Client: The target is the putative HTH-type transcriptional regulator YdcR from Variovorax sp. PBL-H6.

Target sequence: MPLGSAFPSPLPRATLAGYKAAAMDAVRECFSRATRASSPEGGYFLWLQLPRSVDALALHRLALACNITLAPGQIFSTDRCFTHCVRINFGDGADPRFASALRTVGELVTQLSTN

Starting minibinder: MPRVRIVEVNGLRIRVIEYPDGRVEFEVLSPGGARLIERRRLYPNTYELTIEVDGRRAAYVVFRIDDEWELIQYIPPGAISLFPPTSPRYVEIQ

Consultant: All structures and outcomes here are computed rather than measured, reflecting how a prediction model rates each variant's interface.

Client: What about E70->K/I72->V/G78->K/A79->I? Binder E70 forms a salt bridge with target R61, I72 contacts H60, G78's backbone hydrogen-bonds to R97, and A79 touches N67.

Consultant: It scores below the starting design, which remains the template, and has no reliable pose. Both lysines replace partners of target arginines, so charge repulsion is plausible.

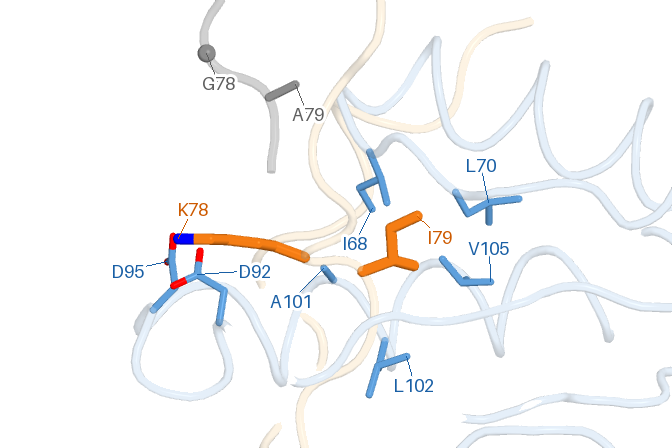
A79->I and G78->K overlaid on the template's pose near target I68, D95 and A101, with old side chains gray, new ones orange and target residues blue. In every panel, a dashed line is a polar contact in that particular model; only those that persist from model to model count as bonds in the text.

Client: And Y74->A/A79->F/S81->N/T86->E? Binder Y74 and S81 graze target T69, A79 meets N67, and T86 has no steady partner.

Consultant: This mutant scores above the template and replaces it. A74's backbone hydrogen-bonds to target T69, N81 rests against T69, F79 covers L64, N67 and I68, and E86 pairs with R87. Added nonpolar burial and charge pairing may both help, though no mutation is isolated.

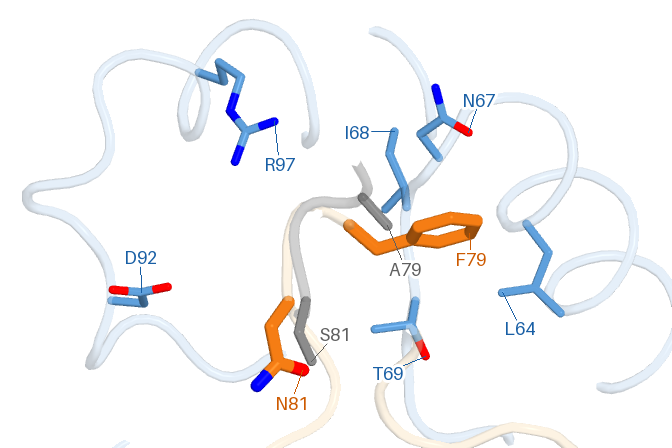
A79->F and S81->N near target L64, N67, I68 and T69.

Client: How does R40->E/Y43->N/F79->S/E86->T fare? Binder Y43 lies against target F76 and hydrogen-bonds to R87, F79 and E86 hold their new contacts, and R40 has no regular partner.

Consultant: It scores below the template, with no dependable pose. Removing two aromatic rings and the acid facing target R87 probably strips away too much.

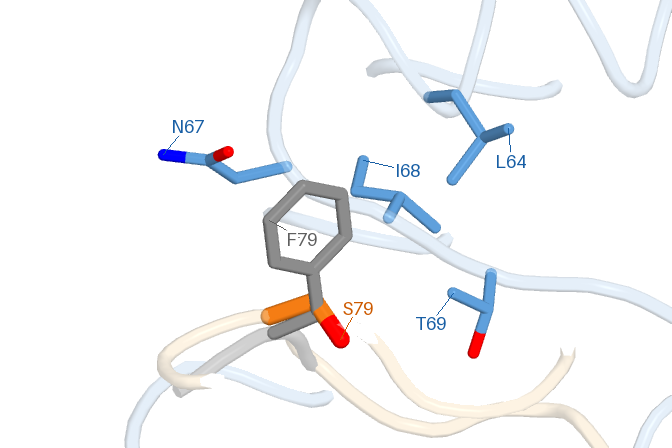
F79->S near target L64, N67, I68 and T69.

Client: What of L82->K/P88->I? Binder L82 sits among target I68, L70, I88 and F98, its backbone bonded to T69 and N89, while P88 touches F7.

Consultant: The score falls far below the template's, and the placement is uncertain. Burying a charge in that hydrophobic pocket is the likeliest cost, although P88->I may contribute.

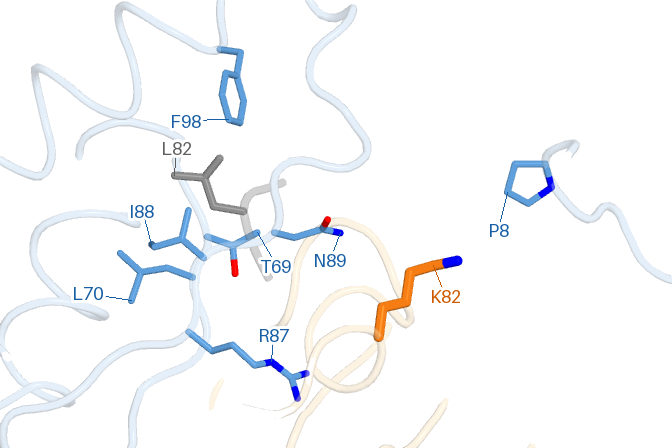
L82->K overlaid on the template's pose near target L70, I88 and F98.

Client: Consider I72->M/P76->S/P84->T. Binder I72 contacts target H60 and P72, P76 contacts T69, and P84 meets A71 and R87.

Consultant: It scores about level with the template, which stays. M72 and S76 make no steady contact, but T84 hydrogen-bonds to target R87 and N89, and binder N81 to target T69. Polar gains may offset lost packing.

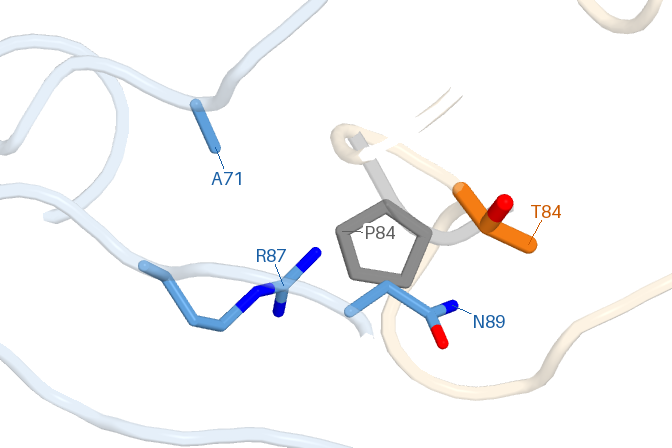
P84->T near target A71, R87 and N89.

Client: And F63->Y/A74->V/F83->W/V91->A? Binder F63 contacts target L57, Q74 and I75. A74 and F83 bond to T69 through their backbones, F83 also lies against L70, A71 and I75, and V91 has no steady partner.

Consultant: This one scores far below the template and lacks a convincing pose. Three contacting side chains grow at once, which suggests crowding.

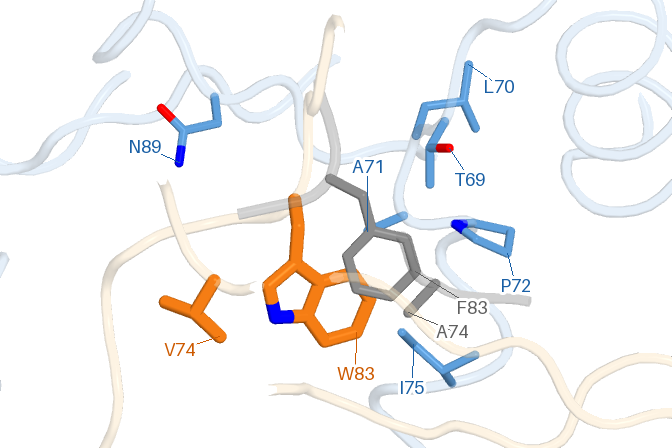
F83->W and A74->V near target T69, L70, A71 and I75.

Client: What happens with Y43->F/G78->A? Binder Y43 engages target F76 and R87, and G78's backbone bonds to R97.

Consultant: Small as the mutations are, the mutant scores far below the template, without a trustworthy pose. Phenylalanine lacks tyrosine's hydrogen-bonding hydroxyl, and the loop may need a backbone shape that glycine adopts most easily. Either could be responsible.

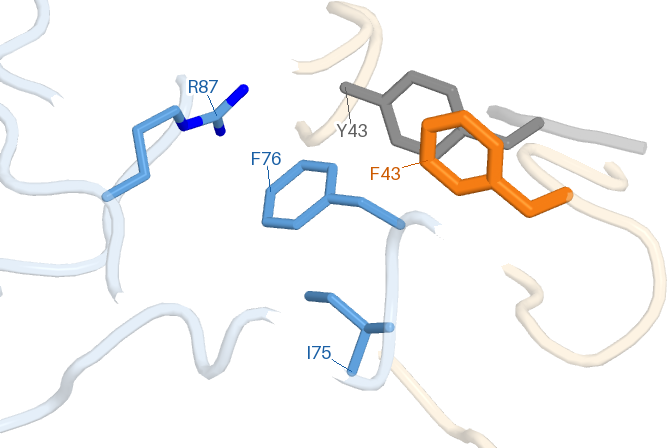
Y43->F near target I75, F76 and R87.

Client: How about Q73->K/A74->Y/F79->M/L82->F? The backbones of binder Q73 and A74 bond to target H60 and T69 respectively, F79 covers L64, N67 and I68, and L82 occupies the pocket.

Consultant: It lands below the template in score. F82 reaches further, to target A101 and L102, but the pose shifts. K73 and Y74 lose those backbone bonds, M79 touches only N67 and T69, and binder N45, T46 and V61 lose contacts. A fuller pocket apparently cannot compensate.

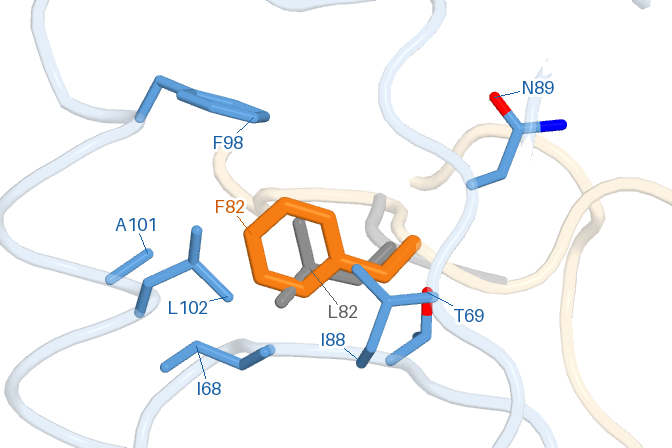
L82->F near target I68, I88, F98, A101 and L102.

Client: And V9->A/I65->Q/S87->P? Binder I65 rests on target Q74 and R80, while V9 and S87 have no steady partners.

Consultant: That scores below the template. Q65 keeps only target Q74, P87 brushes F7, and A9 stays uninvolved. Binder V61, D66 and Q73 each lose a contact, so the cost may be distributed.

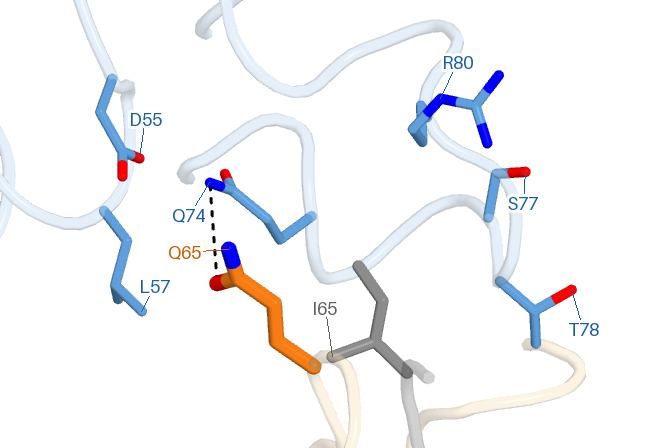
I65->Q near target L57, Q74 and R80.

Client: What does R56->E/Q73->L do? Binder R56 has no regular contact, and Q73's backbone bonds to target H60.

Consultant: It scores above the template and takes its place. L73 keeps that bond, and E56 still has no steady partner. Elsewhere, binder N81 now hydrogen-bonds to target T69, F79 touches T69, and V91 meets P10. The mutated residues' own contacts don't explain the gain.

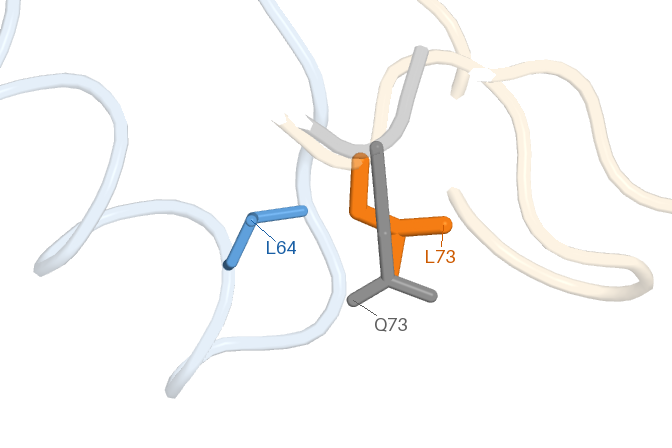
Q73->L near target L64.

Client: Take N81->D/L82->T/P85->Y/R89->Y. Binder N81 bonds to target T69, L82 holds the pocket, P85 grazes R87, and R89 has no steady partner.

Consultant: The mutant scores below the template, in a shifted pose. T82 keeps only target F98 and loses the backbone bonds to T69 and N89, while D81 barely reaches T69. Y85 finds P8 and Y89 brushes R87. Threonine is probably too small and polar for the pocket.

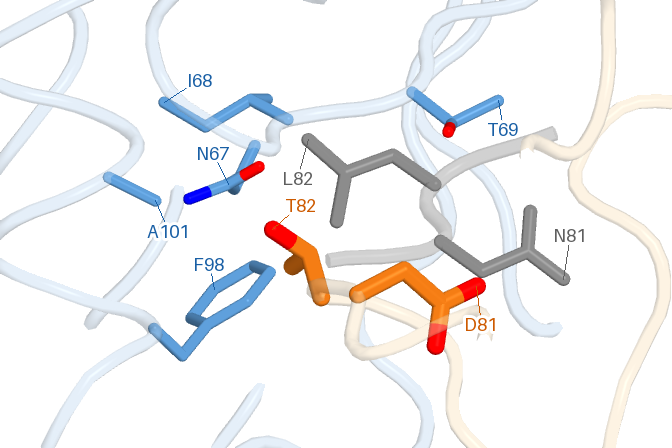
L82->T and N81->D near target I68, T69 and F98, with the old binder overlaid on the new pose.

Client: What about I65->Q/S87->P on this template? Binder I65 touches target Q74, T78 and R80, and S87 nothing consistently.

Consultant: The pair scores below the template. Q65 adds hydrogen bonds to target R80 and D79's backbone, and P87 settles on Y44, but binder D66 stops packing against target R80. The new bonds may merely replace bonds to water; the contacts leave the decline unclear.

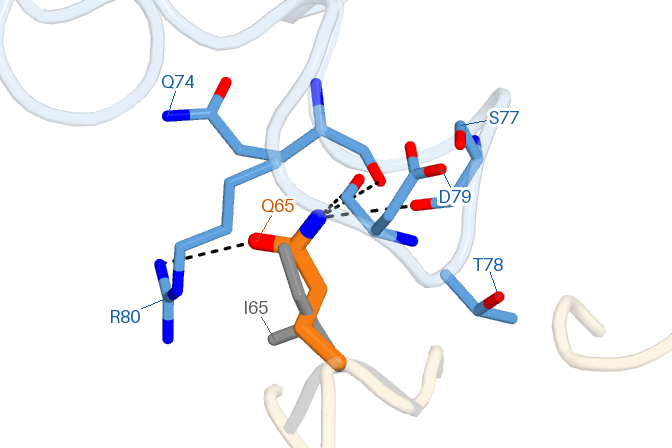
I65->Q near target Q74, T78, D79 and R80.

Client: And T46->M/F83->G? Binder T46 hydrogen-bonds to target I75's backbone, while F83 spans T69, L70, A71, P72 and I75 and bonds to N89 through its backbone.

Consultant: Its score is far below the template's, and no pose is credible. Methionine cannot reproduce the hydroxyl's bond, and glycine removes a broadly packed ring, so both are suspects.

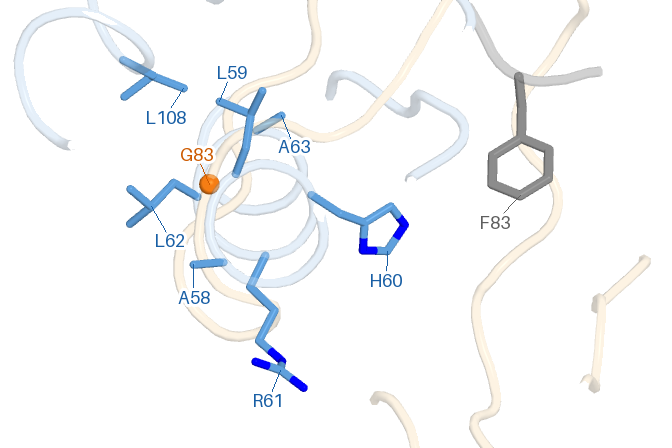
F83->G overlaid on the template's pose, with target L59, H60 and R61 among the residues drawn.

Client: How does A59->R/V91->E compare? Binder A59 has no steady contact, and V91 touches target P10.

Consultant: The two score about the same, so the template stays. Neither new residue engages the target steadily. Binder E70 gains contacts with target L57 and R61, and I93 with W47, while D66 loses packing on R80. The mutated positions seem peripheral enough to tolerate charge.

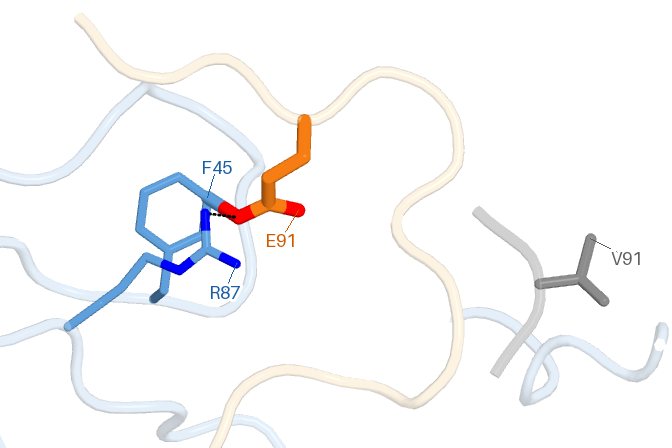
V91->E near target F45 and R87, with the old binder overlaid on the new pose.

Client: What of I75->A/S87->P? Binder I75 only skims target T69, and S87 has no regular partner.

Consultant: Scoring above the template, this mutant becomes the new one. P87 rests on target Y44, A75 makes no steady contact, and binder L73 gains target L64. Since S87->P scores below the same template when paired with I65->Q, its companion matters. Trimming binder I75 may let the strand settle.

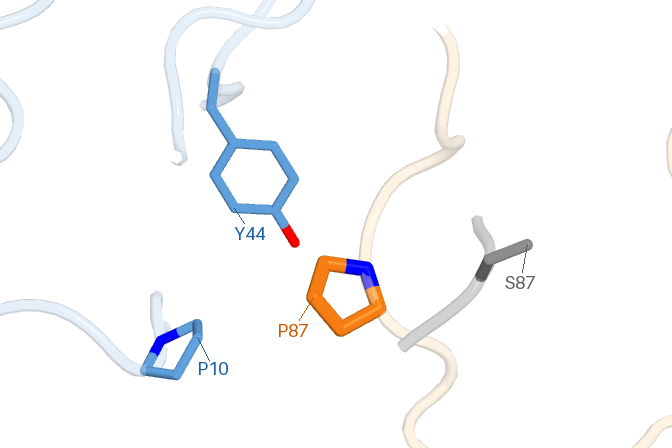
S87->P near target P10 and Y44, with the old binder overlaid on the new pose.

Client: And T46->S/I65->Q/P76->K? Binder T46 bonds to target I75's backbone, I65 contacts Q74, D79 and R80, and P76 touches T69.

Consultant: It scores far above the template and is carried forward. S46 preserves the bond, Q65 touches only target Q74, and K76 has no steady partner. Binder L73 and L82 gain contacts with target T69, and E70 with L57, while D66 loses some. I65->Q also appears in two lower-scoring mutants, so it cannot simply take the credit. Removing the proline may relax the backbone, but the contacts don't explain so large a gain.

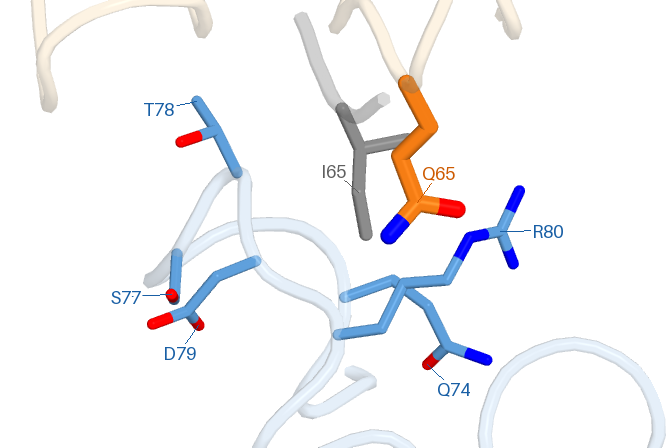
I65->Q near target Q74, D79 and R80.

Client: Which design is best overall?

Consultant: That last mutant, which scores far above the start and has a confidently predicted interface: MPRVRIVEVNGLRIRVIEYPDGRVEFEVLSPGGARLIERRRLYPNSYELTIEVDGERAAYVVFRQDDEWELILAAKPGFINLFPPEPPRYVEIQ

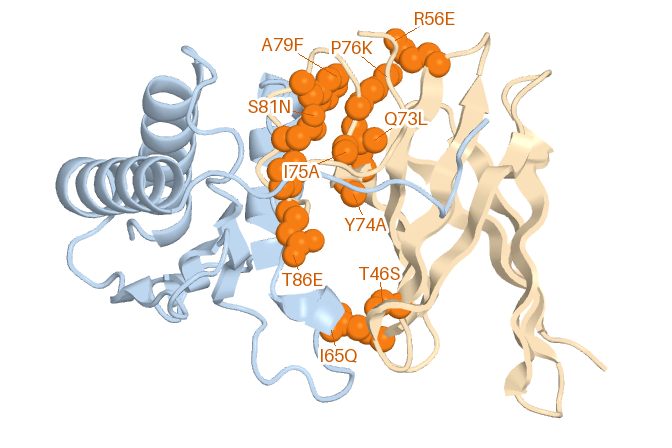
The final complex, with the target pale blue, the binder pale orange and side chains that differ from the start as orange spheres.

Client: What does this target want from a binder?

Consultant: The predictions favor a loop, binder residues 78 to 84, whose backbone hydrogen-bonds to target N67, T69, N89 and R97. It carries G78, an aromatic F79 against target L64, a hydrophobic I80 against I68 and A101, leucine at 82 in the I68, I88 and F98 pocket, and F83 across L70, A71, P72 and I75.

Around that loop, they favor a small residue at binder 74, a small hydroxyl side chain at 46 for target I75's backbone, Y43 on target F76, and F63 on target L57 and I75. Binder acids D66 and E70 complement target R80 and R61.

They argue against charge or a size change at binder 82, enlarging or removing the ring at 83, replacing G78, and placing lysines opposite target arginines. Because every mutant combines mutations, each preference is an inference, and real binding remains unknown.